Q: The target is Peptidase M23 from Micromonosporaceae, with this sequence: MQTENAAAIIRAGAKNGVPERGMIIAVATAMQESTLLNRASEVLPESKQYPHQGTGWDHDSVGLFQQRTSTGWGPVASLMQPEYAATKFYQGLLQVPGWDQMPLTYAAQAVQVSAYPEAYAKHEGAATAIVRALLQQGVTNG

The starting binder is a nanobody, numbered sequentially along its chain: QVQLQESGGGLVQPGGSLRLSCAASGTSSFIYFSGWYRQAPGKERELVASIGFLGRTYYAESVEGRFTISRDNVKNTLYLQMNSLKPEDTAMYYCRDFFAKSWGQGTQVTVSS

Computed backbone of the complex, before any changes:
Amino acid sequence: MQTENAAAIIRAGAKNGVPERGMIIAVATAMQESTLLNRASEVLPESKQYPHQGTGWDHDSVGLFQQRTSTGWGPVASLMQPEYAATKFYQGLLQVPGWDQMPLTYAAQAVQVSAYPEAYAKHEGAATAIVRALLQQGVTNG
Amino acid sequence: QVQLQESGGGLVQPGGSLRLSCAASGTSSFIYFSGWYRQAPGKERELVASIGFLGRTYYAESVEGRFTISRDNVKNTLYLQMNSLKPEDTAMYYCRDFFAKSWGQGTQVTVSS
């Protein structure tokens, strides 16, 4: 499940012209937000009607990136789709000036605005390894 | 040199309101991610509210629904509207430019009956 979800994030990145650095930032963000599981929300019963891996209780946060429909990320149905959620994250990331030149955790936080601004940094190594392995396996050749 | 100057603190009765301001200068990073922290006597500094580059906001659970963060990117100024204040909100409030790792000097908010 987690590898398939990482692959979905990488495919969305390729489709949107996002370089490897952006894919690494996105995967690290999802590692922090959801442990790379496509979570539904117990606060939003609708979210549980879509394919999901586990649930959470943090408001209407759903999916790999724990995005909230109430804060303008998109419809619940769409946010429960891994590639859609990743696309919304990338759209935000690419608007941050210098996102590819700053520490990963700052780029992620500029988009996600979490309670723990530096929490993404610990995932950089694992995210780098996963992204490079999946790109080498040709995950975007579909 | 980054300079952050908080203002707007004061003494207020429970249920009252205050609006804090933080004027930032010498920085191009304030608009990426900035926020308000507070530190009550004997406690660690805690994040109260923050705002990212795209305008999305975060609030600590203890202040959600009562506090509103906003930022004027033209003036490089961060605001915190504090409504329905409680004695538990008594603290020194600090503005932070996260990317510059800079703090202001703080402004005292005291809520007492």

A: The structures and binding effects that follow, however plausible, are computed predictions rather than measurements.

Q: Would lysine in place of the binder's Leu54 likely compromise its hold on the target?

A: Yes, the predicted hold is far weaker. Leu54, in CDR2, rests against Gly92 and Gln95 in a target helix, and with lysine no reliable bound arrangement emerges. A charged side chain may be a poor substitute for that compact, nonpolar contact. Leu54 stays.

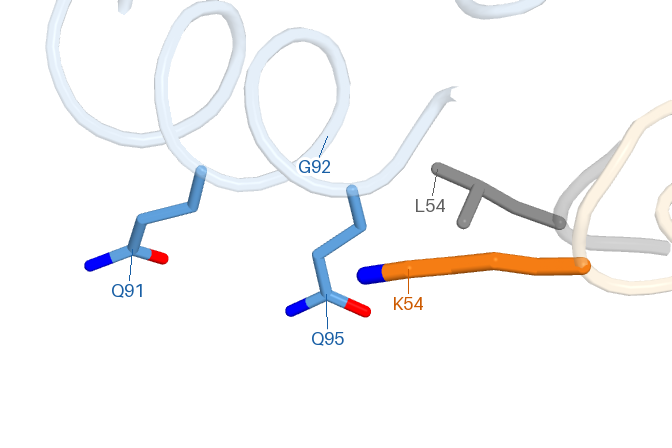
Lysine in place of Leu54 near target Gly92 and Gln95, with the old side chain gray, the new one orange and target residues blue. Throughout, dashed lines are the polar contacts of just the one model drawn; the text counts only contacts that most of the models share.

Q: What would you expect arginine in place of Tyr58 to do to the strength of binding?

A: Probably strengthen it greatly. Both side chains at this CDR2 position lie against the target loop of Val113, Ser114 and Ala115, so the contacts do not explain the gain. This becomes the best design so far, and Arg58 is carried forward.

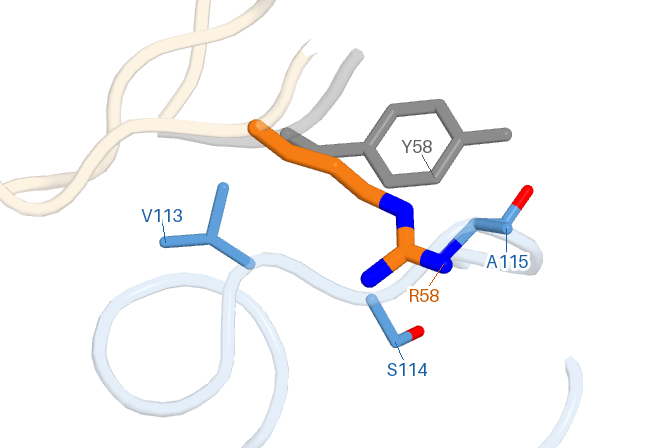
Arginine in place of Tyr58, with target Val113, Ser114 and Ala115.

Q: Does binding survive asparagine in place of both Tyr32 and Gly52?

A: No, it is predicted to weaken sharply, leaving no dependable model of the complex. Tyr32, in CDR1, touches target Val96, Pro97 and Met102 and hydrogen-bonds to the Pro97 backbone. Gly52, in CDR2, just grazes target Ala110 and Val113. Losing the ring or crowding the glycine's space could be responsible, but the effects cannot be separated. Neither replacement is kept.

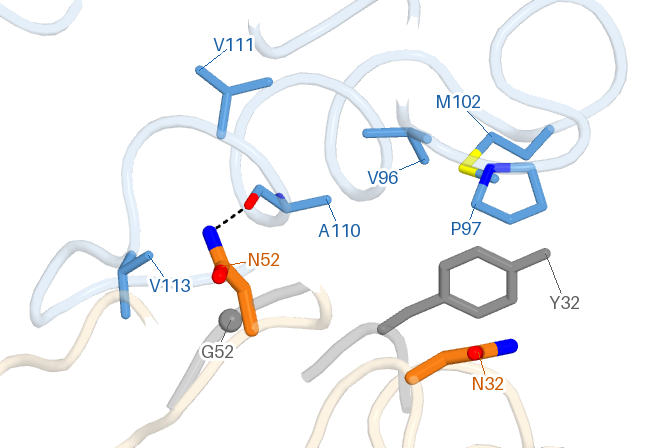
Asparagine in place of Tyr32 and Gly52, with target Val96, Pro97, Met102, Ala110 and Val113.

Q: Would alanine in place of Leu54, with isoleucine in place of Arg58, compromise the hold?

A: Yes, probably severely, and the binder cannot be placed with any certainty. Alanine offers less surface to target Gly92 and Gln95, while branched isoleucine may fit awkwardly along the target's Val113 to Ala115 loop. Either could be at fault, and both are dropped.

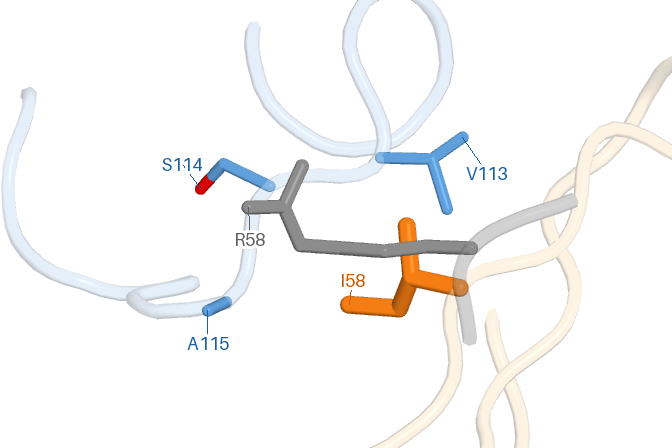
Isoleucine in place of Arg58, with target Val113, Ser114 and Ala115.

Q: With Arg58 now present, what would you expect from lysine in place of Leu54?

A: Probably much weaker binding again. Leucine's contact with target Gly92 and Gln95 gives way to an uncertain placement of the whole binder. The gain at position 58 apparently cannot offset this replacement, so leucine remains.

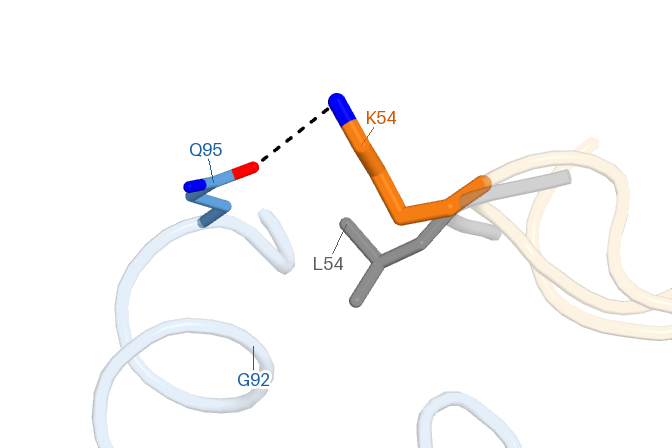
Lysine in place of Leu54, with target Gly92 and Gln95.

Q: Does binding survive leucine in place of Phe99 intact?

A: No, the prediction is that it weakens. This CDR3 residue meets Tyr106 in a target helix both before and after. Leucine is still hydrophobic, but it plausibly covers the tyrosine less well than another aromatic ring does. Phe99 is retained.

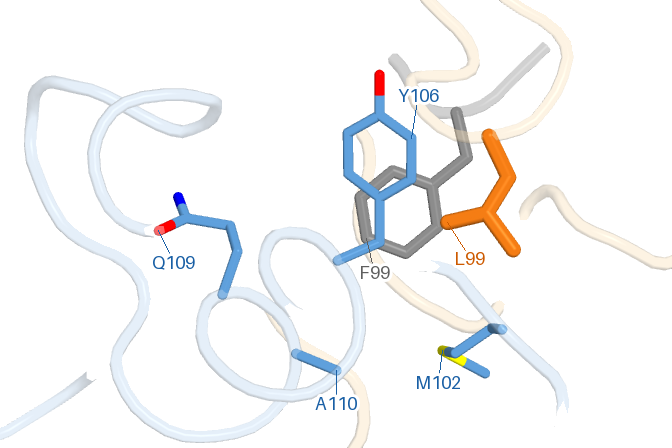
Leucine in place of Phe99, with target Tyr106 and Gln109.

Q: Would tyrosine in place of Phe33, with histidine in place of Phe98, compromise the hold?

A: Unlikely; the hold would probably tighten. In CDR1, Tyr33 keeps the ring's contacts with target Gln109, Val113 and Pro117 and adds a hydrogen bond to Gln109. In CDR3, His98 stays against target Pro117 and now hydrogen-bonds to Glu118. Elsewhere, binder Phe53 gains packing against target Ala110, and binder Arg58 a hydrogen bond to the target's Val113 backbone.

Both new rings bring a polar group to a polar partner, though this design alone cannot show which matters. It becomes the best design so far, with both replacements kept.

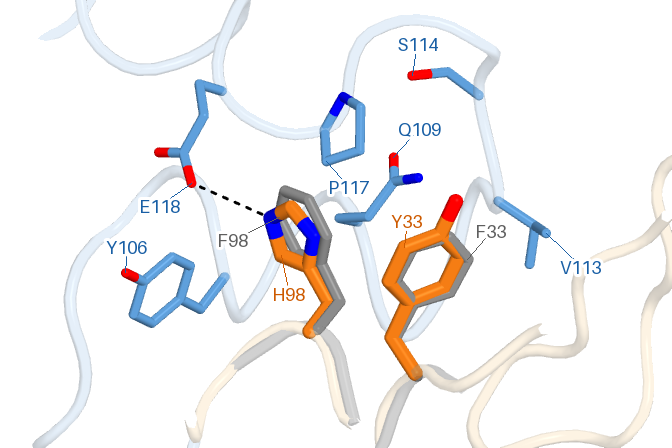
Tyrosine in place of Phe33 and histidine in place of Phe98, with target Gln109, Val113, Pro117 and Glu118.

Q: What would valine in place of Tyr32, with asparagine in place of Phe53, do to binding?

A: Probably weaken it greatly. Val32 touches target Tyr106 but gives up Val96, Pro97 and Met102, along with the hydrogen bond to Pro97. In CDR2, Phe53 nestles against target Gln95, Val96, Pro97 and Ala110, whereas Asn53 keeps only Val96 and a backbone-to-backbone hydrogen bond with Ala110. Binder Arg58 also loses its hydrogen bond. Removing two large rings likely leaves this patch poorly covered, with each one's share unclear. Neither replacement is adopted.

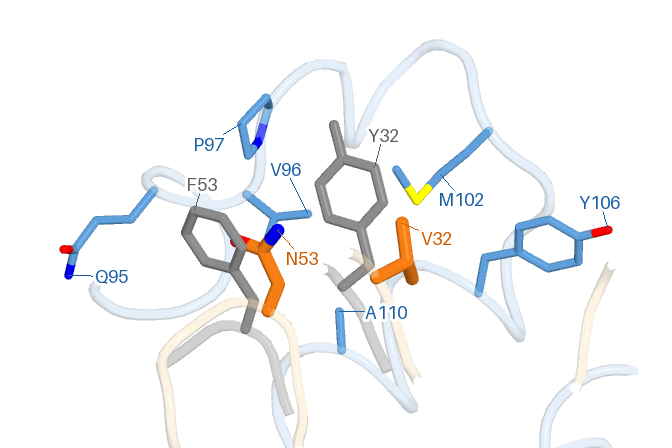
Valine in place of Tyr32 and asparagine in place of Phe53, with target Val96, Pro97, Tyr106 and Ala110.

Q: Does binding survive phenylalanine back in place of His98?

A: Yes, it is predicted to stay about the same. Phenylalanine touches target Pro117 and Glu118 without histidine's hydrogen bond to Glu118. That bond therefore seems dispensable, which points to Tyr33 as the main source of the pair's earlier gain. The best design so far keeps His98.

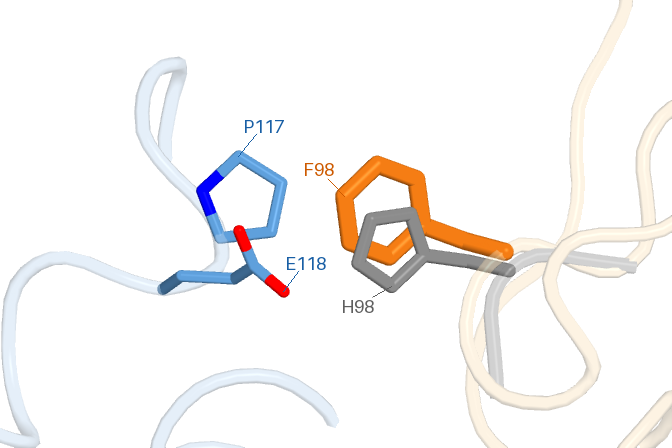
Phenylalanine in place of His98, with target Pro117 and Glu118.

Q: Would lysine in place of Arg56 compromise the hold?

A: Yes, it would likely loosen. Arg56, in CDR2, lies against Trp73 in a target loop. Lysine instead meets target Gln112 and Val113, hydrogen-bonding to the Gln112 backbone, and binder Phe53 loses its packing against target Ala110. Since the charge is unchanged, the fit of arginine's flat guanidinium group against tryptophan may be what counts. Arg56 stays.

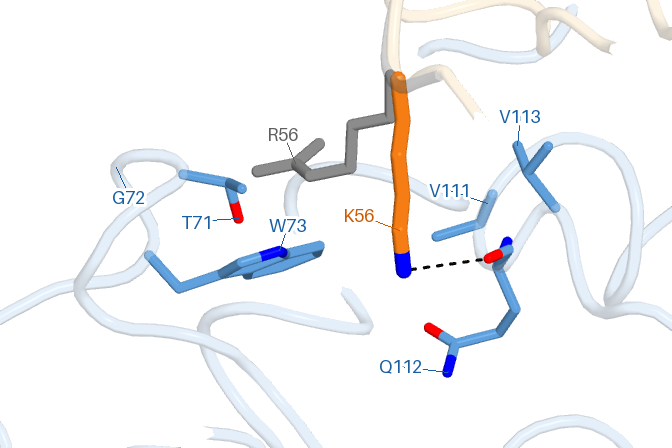
Lysine in place of Arg56, with target Trp73, Gln112 and Val113.

Q: What, if anything, would leucine in place of Phe53 do to binding?

A: Probably weaken it a great deal. Leucine preserves the backbone hydrogen bond with target Ala110 and still touches Gln95 and Val96, but no longer fits against Pro97 or Ala110. This suggests that the site needs the breadth of the ring as well as its hydrophobicity. Phe53 remains.

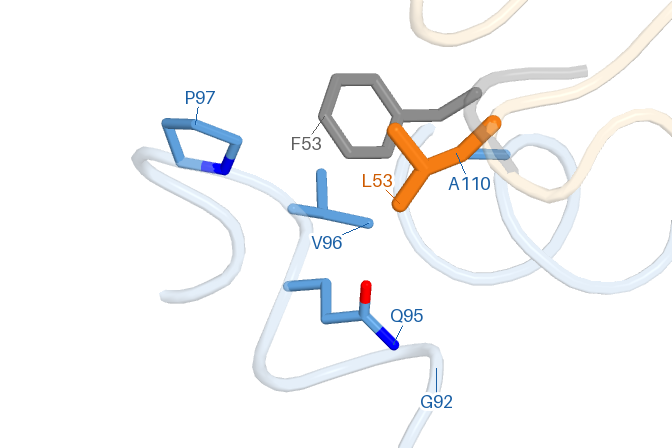
Leucine in place of Phe53, with target Gln95, Val96, Pro97 and Ala110.

Q: Does binding survive arginine in place of Tyr32 intact?

A: No, modelled binding falls steeply. Arginine still hydrogen-bonds to the target's Pro97 backbone and reaches Met102, but the packing against Val96 and Pro97 disappears. Binder Tyr33 also loses target Val113. The hydrogen bond seems insufficient without a ring over this nonpolar patch, so Tyr32 is kept.

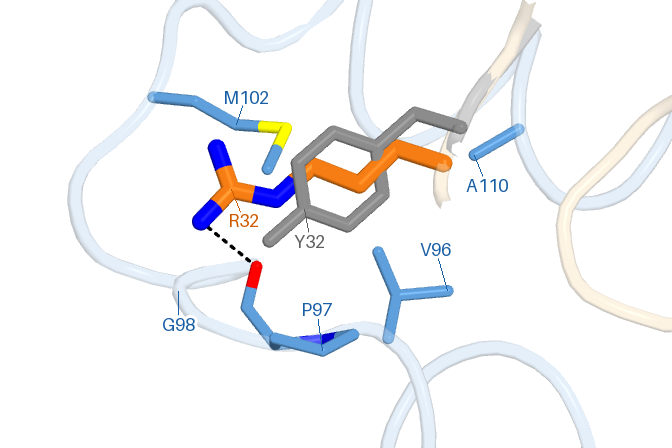
Arginine in place of Tyr32, with target Val96, Pro97 and Met102.

Q: Would phenylalanine in place of Arg58 compromise the hold?

A: Unlikely; the hold is predicted to tighten. Arginine hydrogen-bonds to the target's Val113 backbone and touches Ser114 and Ala115, while phenylalanine sits against Val113 and Ala115. Binder Phe53 loses its packing against target Ala110.

A nonpolar ring may suit the loop's valine and alanine, although the contacts do not explain why the similar starting tyrosine fares so much worse than arginine. With Phe58, this is the best design so far.

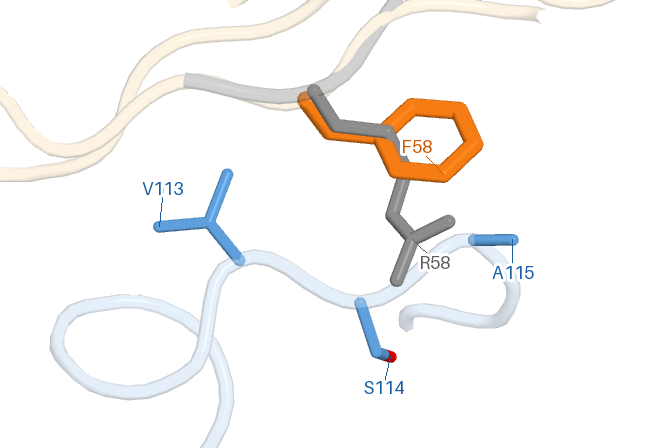
Phenylalanine in place of Arg58, with target Val113, Ser114 and Ala115.

Q: In this design, what would you expect from leucine in place of Phe99?

A: Probably far weaker binding. Here Phe99 touches both Tyr106 and Gln109 of the target, and leucine reaches only Tyr106. Losing Gln109 may be why the replacement costs more than it does earlier. Phe99 stays.

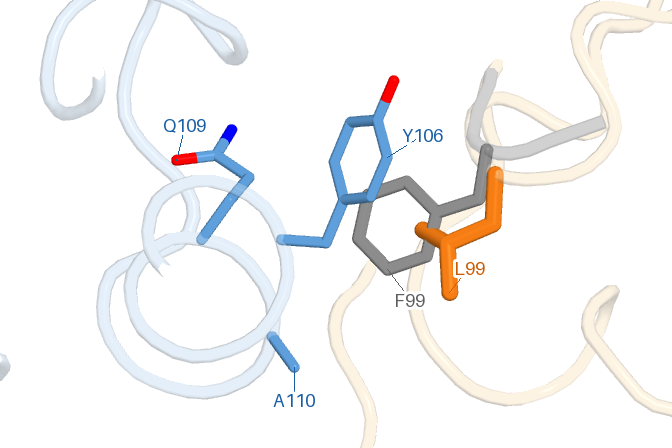
Leucine in place of Phe99, with target Tyr106, Gln109 and Ala110.

Q: Does binding survive glutamate in place of Tyr33?

A: No, it is expected to weaken drastically, and no trustworthy bound structure results. Tyrosine hydrogen-bonds to target Gln109 and lies against it, Val113 and Pro117. Glutamate removes the ring and would put a charge beside nonpolar side chains, which is probably costly. It is not kept.

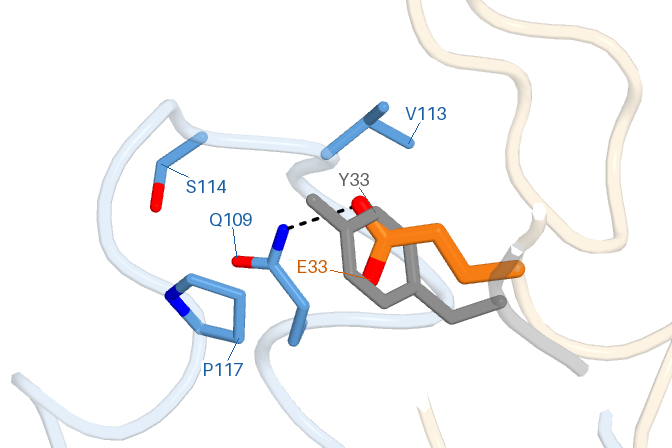
Glutamate in place of Tyr33, with target Gln109, Val113 and Pro117.

Q: Would histidine in place of Tyr33 compromise the hold?

A: Yes, by a large predicted margin. Histidine keeps the hydrogen bond to target Gln109 and the contacts with Gln109 and Pro117, but misses Val113. Target Glu118 also loses its hydrogen bond with binder His98 and gains a salt bridge with binder Lys101. That bridge apparently cannot make up for the smaller ring, and Tyr33 remains.

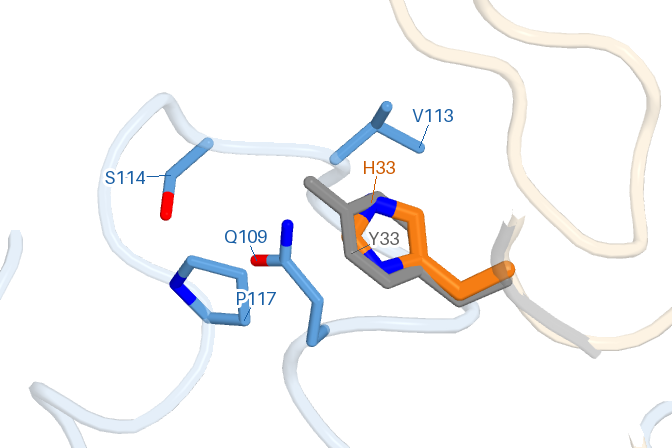
Histidine in place of Tyr33, with target Gln109, Val113 and Pro117.

Q: What would tyrosine in place of Leu54 do to the strength of binding?

A: Probably reduce it greatly. Tyrosine still touches target Gly92 and Gln95 and adds a hydrogen bond to the Gly92 backbone. Binder Phe58 gains target Ser114, and binder Phe99 gains target Ala110. However, binder Tyr32 loses target Met102, and binder Phe53 loses target Gln95. The bulkier side chain may shift the binder away from more valuable contacts. Leu54 is retained.

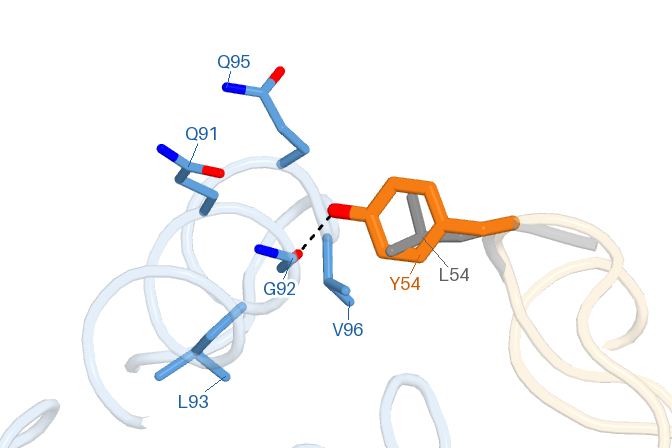
Tyrosine in place of Leu54, with target Gly92 and Gln95.

Q: Which design is best overall?

A: It has tyrosine in place of Phe33, phenylalanine in place of Tyr58 and histidine in place of Phe98. Its predicted binding is far better than the starting design's, and its interface is modelled with confidence.

Its sequence is: QVQLQESGGGLVQPGGSLRLSCAASGTSSFIYYSGWYRQAPGKERELVASIGFLGRTFYAESVEGRFTISRDNVKNTLYLQMNSLKPEDTAMYYCRDHFAKSWGQGTQVTVSS

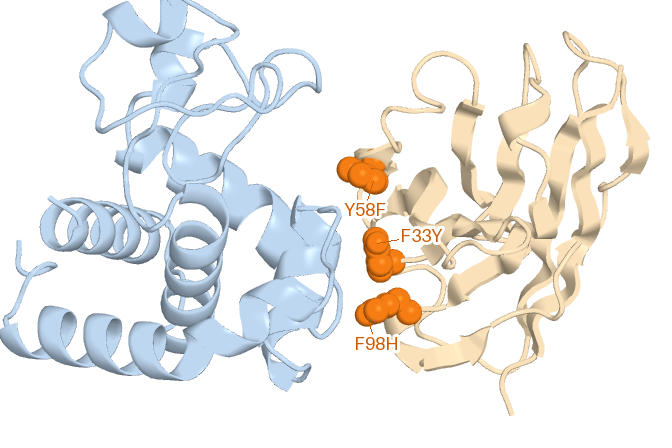
The whole final complex, with the target pale blue, the binder pale orange and side chains that differ from the start as orange spheres.

Q: What does this target want from a binder?

A: The predictions favor aromatic rings from all three CDRs. The binder's Tyr32 and Phe53 cover the target's Val96 and Pro97 patch, and its Phe99 meets target Tyr106 and Gln109. Binder position 33 does best with tyrosine, which both reaches target Val113 and hydrogen-bonds to Gln109. Position 58 favors phenylalanine against target Val113 and Ala115, while position 98 accepts histidine or phenylalanine beside target Pro117 and Glu118.

Beyond the rings, the predictions favor medium-sized, nonpolar leucine at binder position 54, against target Gly92 and Gln95, and arginine at 56, against target Trp73.

They argue against leucine at binder positions 53 or 99, arginine at 32, glutamate or histidine at 33, lysine at 54 or 56, and tyrosine at 54. Keeping or adding a hydrogen bond does not appear to rescue a design that loses close packing at these sites.